# Tuning a nanobody against an Acuticoccus phosphatase

The target is a serine/threonine protein phosphatase from Acuticoccus.

Target sequence: MNADLPEGVRVYAIGDVHGCAKMLDRLLALIDEDLAADPATSVVEVFLGDYVDRGPDCAAVLKRVGEEVPGRERVRLMGNHEQAMIAALADGTMMSRWLAFGGDATLRSYGIEPNDWKHDPQALQPIVQSVLPRRDLELLTRLAYSHRIGGVIFVHAGIRPGVPLEEQSSSDMIWIREEFLTHSGPFPAFVVHGHTPVDAPEVTPWRANVDTGAVYGGALTAIVLEAGRRHRFLSVPHG

Starting nanobody, numbered sequentially along the chain: QVQLQESGGGLVQAGGSLRLSCAASGNISDDDPMGWYRQAPGKEREFVAAIDYGGFTNYADSVKGRFTISRDNAKNTVYLQMNSLKPEDTAVYYCASLFTDYWGQGTQVTVSS

All structures and effects on binding here are computed, not measured.

## Trial 1: F99->L and D101->N

Do F99->L and D101->N together weaken or strengthen association with the target?

Prediction: They weaken it greatly.

In the starting design, our baseline, CDR3 residue F99 nestles against target A84, R97, F101 and W175, while binder D101 forms a salt bridge with R97. The substitutions remove both an aromatic ring and a charge. The variant cannot be placed reliably on the target, and neither substitution can be blamed alone. Both are dropped.

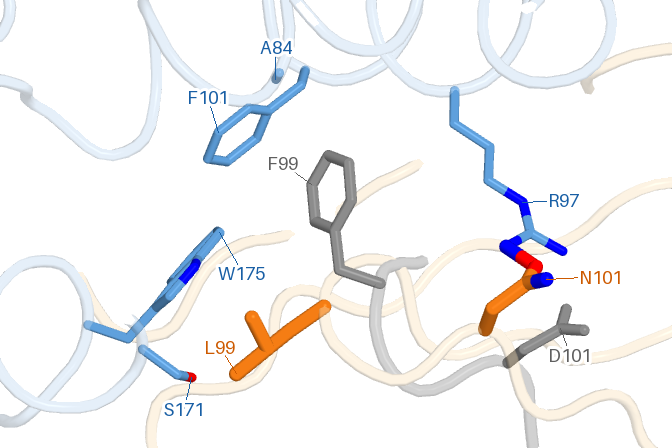
F99->L and D101->N near target R97, F101 and W175, with old side chains gray, new ones orange and target residues blue. In every panel, a dashed line is a polar contact in that particular model; only those that persist from model to model count as bonds in the text.

## Trial 2: L98->K and F99->W

Are L98->K and F99->W tolerated without loss of affinity?

Prediction: No, much affinity is lost.

In CDR3, L98 only grazes target R97 and A100. Lysine could repel that arginine, and tryptophan might overfill the space F99 occupies, but the variant yields no dependable structure to check either idea. The baseline stays.

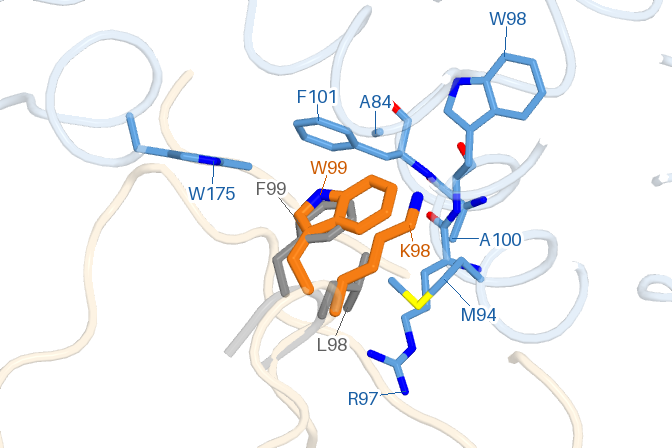
L98->K and F99->W laid onto the baseline pose, near target R97, A100, F101 and W175.

## Trial 3: F56->W

How does F56->W compare with the baseline?

Prediction: It probably outperforms it.

In CDR2, F56 lies against target R54, F101, G102 and Y216. Tryptophan keeps these neighbors and also reaches target A100, suggesting that its broader ring covers this patch more fully. W56 joins the baseline.

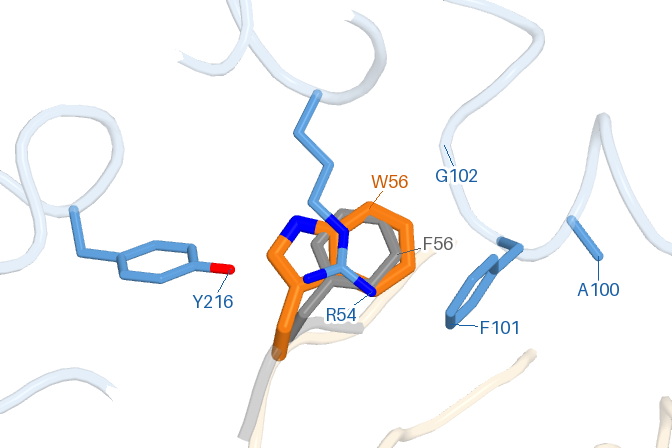
F56->W beside target R54, A100, F101, G102 and Y216.

## Trial 4: A50->L

Is A50->L deleterious to binding?

Prediction: No, it is roughly neutral.

The small CDR2 alanine scarcely reaches target A100, whereas leucine presses against A100 and F101. Binder L98 also gains packing. However, binder N58 loses hydrogen bonds to target D104 and the L99 backbone, and binder F99 leaves target M94. Gains and losses may cancel, and A50 stays.

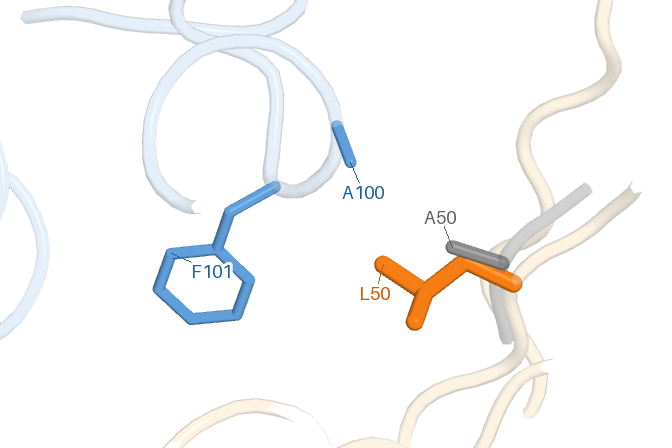
A50->L beside target A100 and F101.

## Trial 5: L98->E and F99->E

Do L98->E and F99->E damage the interface?

Prediction: Yes, binding likely suffers badly.

Binder E98 gains a salt bridge and a backbone hydrogen bond with target R97, plus contact with F101. But E99 retains only target W175, giving up A84, M94, R97 and F101. The new charge pair may be unable to repay the lost aromatic packing, though the two effects are not separated. Neither substitution is kept.

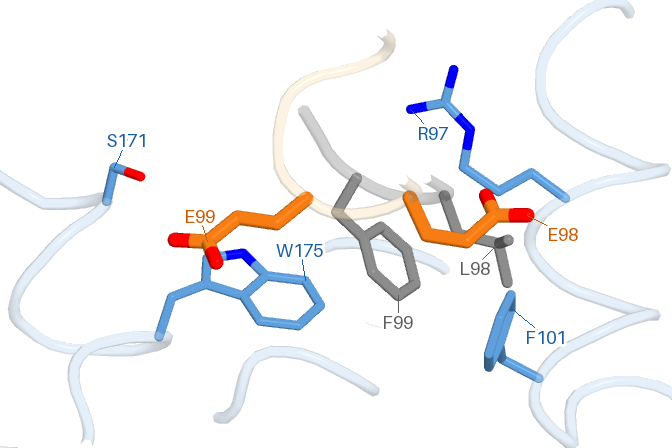
L98->E and F99->E near target R97, F101 and W175, with the old binder laid onto the new pose.

## Trial 6: G54->D

Is the G54->D variant the better binder?

Prediction: Yes, it is expected to bind better.

G54 in CDR2 has no stable contact with the target. Aspartate supplies a side chain that touches target Y216 and hydrogen bonds to it. This plausibly outweighs the packing lost between binder D31 and target W175, and between binder F99 and target M94. D54 is carried forward.

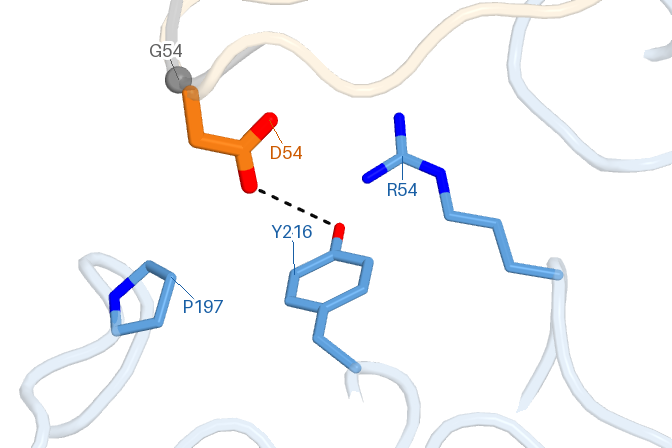
Binder G54->D near target R54, P197 and Y216.

## Trial 7: F99->Y

Does F99->Y weaken or strengthen the association?

Prediction: It weakens it.

Tyrosine adds just a hydroxyl, yet the ring loses target A84, R97 and F101, keeping only W175. Binder D54 also lets go of target Y216. The site seems to have little room for a polar tip on the ring, and F99 stays.

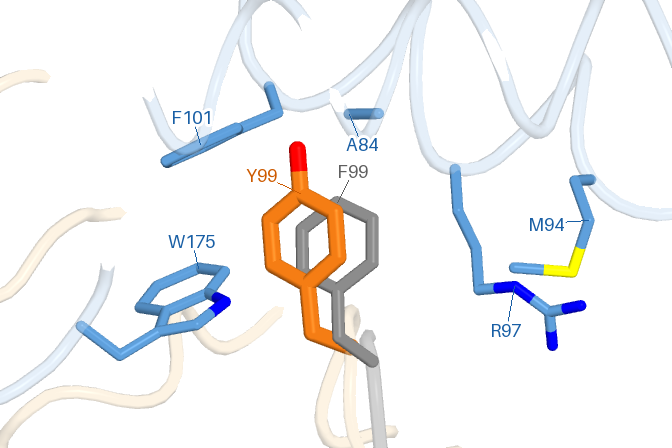
F99->Y among target A84, M94, R97, F101 and W175.

## Trial 8: D30->G

Is D30->G tolerated without loss of affinity?

Prediction: Yes, with affinity essentially unchanged.

Neither aspartate nor glycine at this CDR1 position makes lasting contact with the target, which probably explains why removing the charge matters so little. The baseline keeps D30.

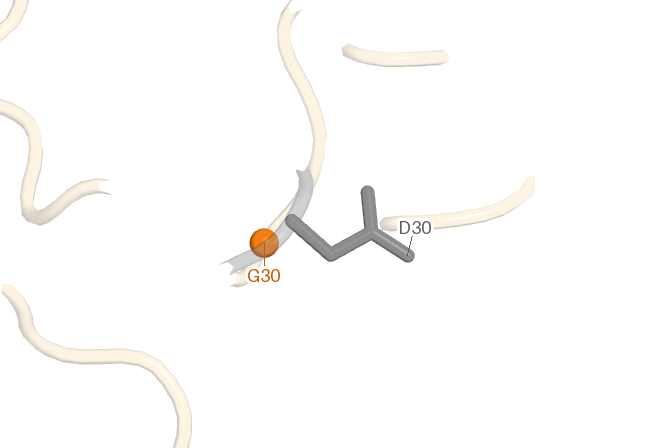
D30->G, with no target residue close enough to draw.

## Trial 9: L98->R

How does L98->R fare against the baseline?

Prediction: It probably underperforms by a wide margin.

In the current baseline, L98 rests against target R97 and makes a backbone hydrogen bond to it. Arginine still touches R97 and bonds to its backbone, but brings two positive charges together. A salt bridge from binder D31 to target R177 also disappears. Repulsion is a likely contributor, and L98 stays.

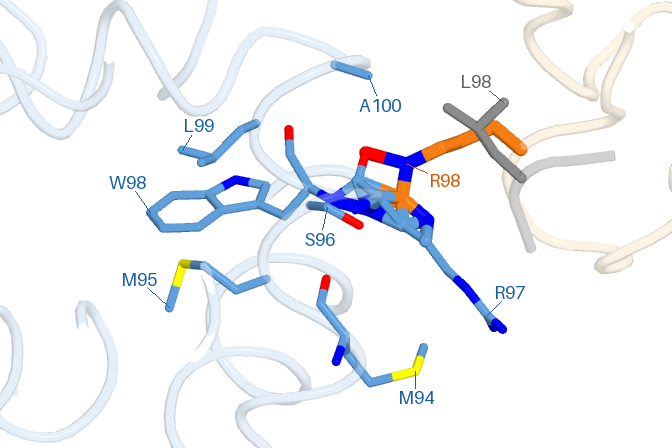
Binder L98->R beside the target stretch from M94 to A100, including R97.

## Trial 10: P33->L and Y53->R

Are P33->L and Y53->R deleterious to binding?

Prediction: No, together they are advantageous.

In CDR1, leucine keeps proline's contact with target F101 and trades W175 for A100. In CDR2, arginine replaces tyrosine's hydrogen bond to target E178 with a salt bridge, still lying against target R177 despite their like charges.

Elsewhere, binder Y37 gains a hydrogen bond to target S96, binder D54 swaps target Y216 for a salt bridge with R177, and binder D31 loses its packing on R177. The new charge pairs may offset the repulsion, but neither substitution earns the credit alone. Both enter the baseline.

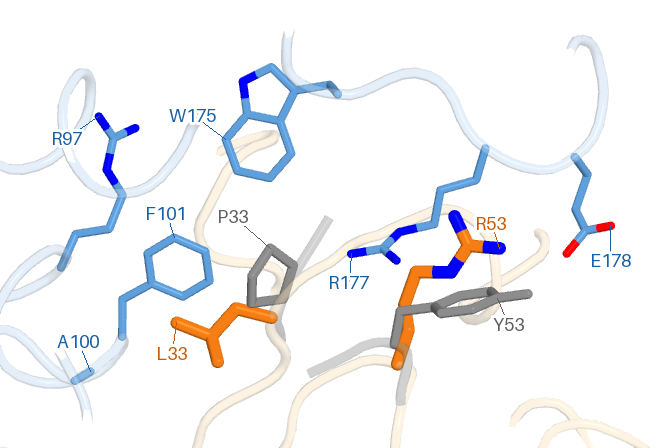
P33->L and Y53->R near target A100, F101, W175, R177 and E178.

## Trial 11: D52->Y

Does D52->Y damage the interface?

Prediction: Yes, binding likely suffers severely.

D52 in CDR2 forms a salt bridge with target R54. Tyrosine instead touches target F101 and hydrogen bonds to R177, and the nanobody shifts. Binder D54 loses target R177 and P197, while binder F99 loses A84. Lost charge and added bulk probably both matter, and D52 stays.

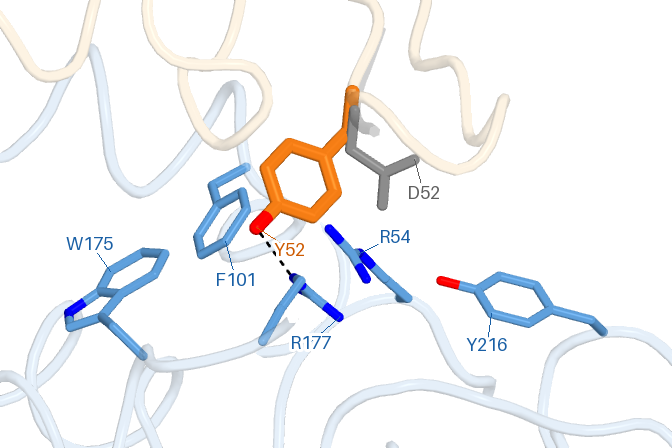
D52->Y near target R54, F101 and R177.

## Trial 12: F99->L

Does F99->L on its own make the better binder?

Prediction: No, it is expected to bind worse.

Leucine keeps target W175 and makes a backbone hydrogen bond to R97, but loses the ring's packing against A84, R97 and F101. Being hydrophobic is apparently not enough here, so F99 remains. The larger drop in trial 1 hints that D101->N carries its own cost, although the baselines differ.

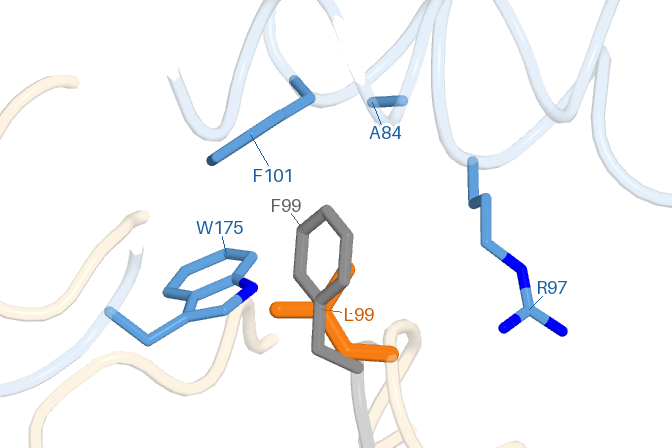
F99->L among target A84, R97, F101 and W175.

## Trial 13: N58->K

Does N58->K weaken or strengthen the association?

Prediction: It weakens it.

N58 in CDR2 hydrogen bonds to target D104 and the backbone of target L99 and A100. Lysine exchanges these for a salt bridge with D104 and packing on A100, and binder Y37 loses its bond to target S96. A short, well-placed amide seems worth more here than a long charged side chain. N58 stays.

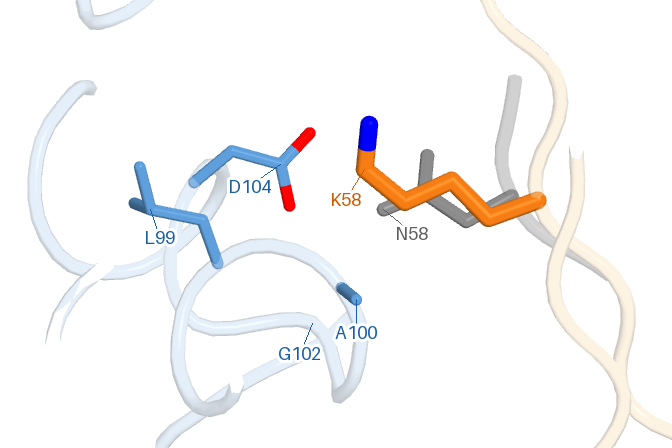
N58->K beside target L99, A100, G102 and D104.

## Trial 14: D52->G

Is D52->G tolerated without loss of affinity?

Prediction: No, affinity falls.

Glycine gives up the salt bridge to target R54 and makes no stable contact. Binder D54 takes over that bridge and hydrogen bonds to target Y216, but abandons target R177. One aspartate apparently cannot serve both arginines, and the baseline is unchanged.

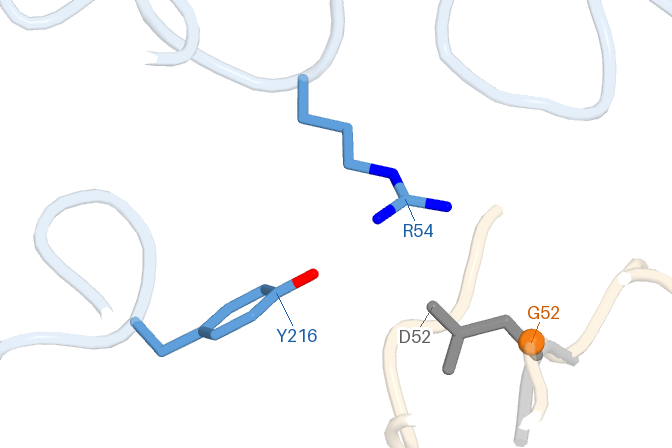
D52->G near target R54 and Y216.

## Trial 15: D52->K

How does D52->K compare with the baseline?

Prediction: It probably performs far worse.

Lysine reverses the charge that pairs with target R54. Repulsion is a reasonable inference, but no trustworthy bound arrangement emerges to show the new contacts. The substitution is dropped.

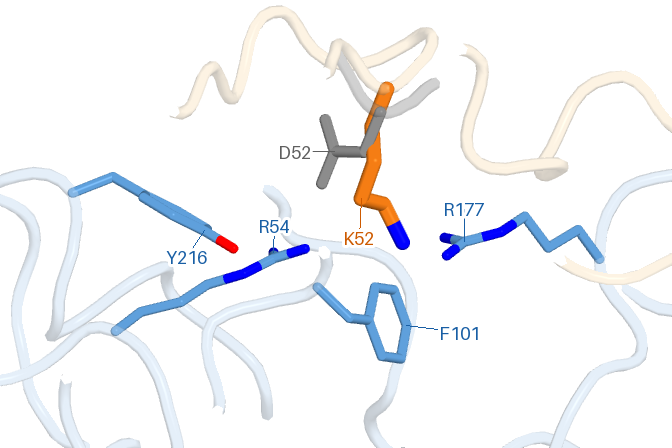
D52->K laid onto the baseline pose, near target R54, F101, R177 and Y216.

## The resulting design

The best design is the baseline reached in trial 10, carrying P33->L, Y53->R, G54->D and F56->W. It is predicted to bind far better than the starting nanobody, with a confidently modelled interface.

Final sequence: QVQLQESGGGLVQAGGSLRLSCAASGNISDDDLMGWYRQAPGKEREFVAAIDRDGWTNYADSVKGRFTISRDNAKNTVYLQMNSLKPEDTAVYYCASLFTDYWGQGTQVTVSS

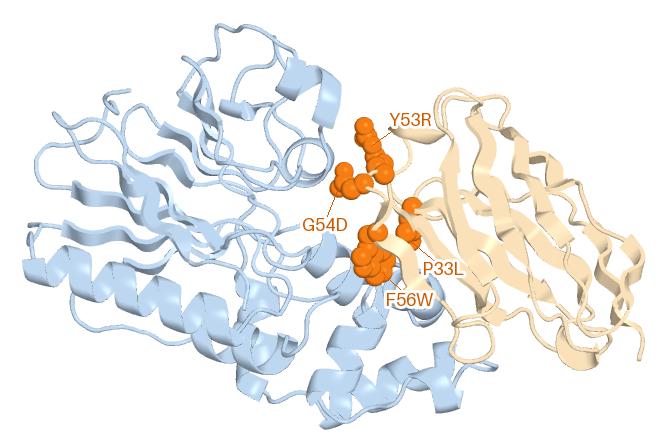
The whole final complex, with the target pale blue, the binder pale orange and side chains that differ from the start as orange spheres.

## What this target wants from a binder

The predictions favor well-fitted hydrophobic packing around target A100, F101 and W175. At binder position 99, phenylalanine beats both tyrosine and leucine, while position 56 prefers tryptophan to phenylalanine. L33 touches the same patch, though its benefit is seen only together with R53.

They also favor a polar network in CDR2: binder D52 paired with target R54, binder D54 with target R177, and binder R53 with target E178. Position 58 does better with asparagine, which bonds to the target backbone, than with lysine.

The substitutions to avoid are those that remove the acid at binder position 52, disturb the F99 ring, or put a positive charge at position 98 beside target R97. Leucine at binder position 50 and glycine at 30 make little predicted difference. Throughout, a new contact is best judged alongside the ones it displaces.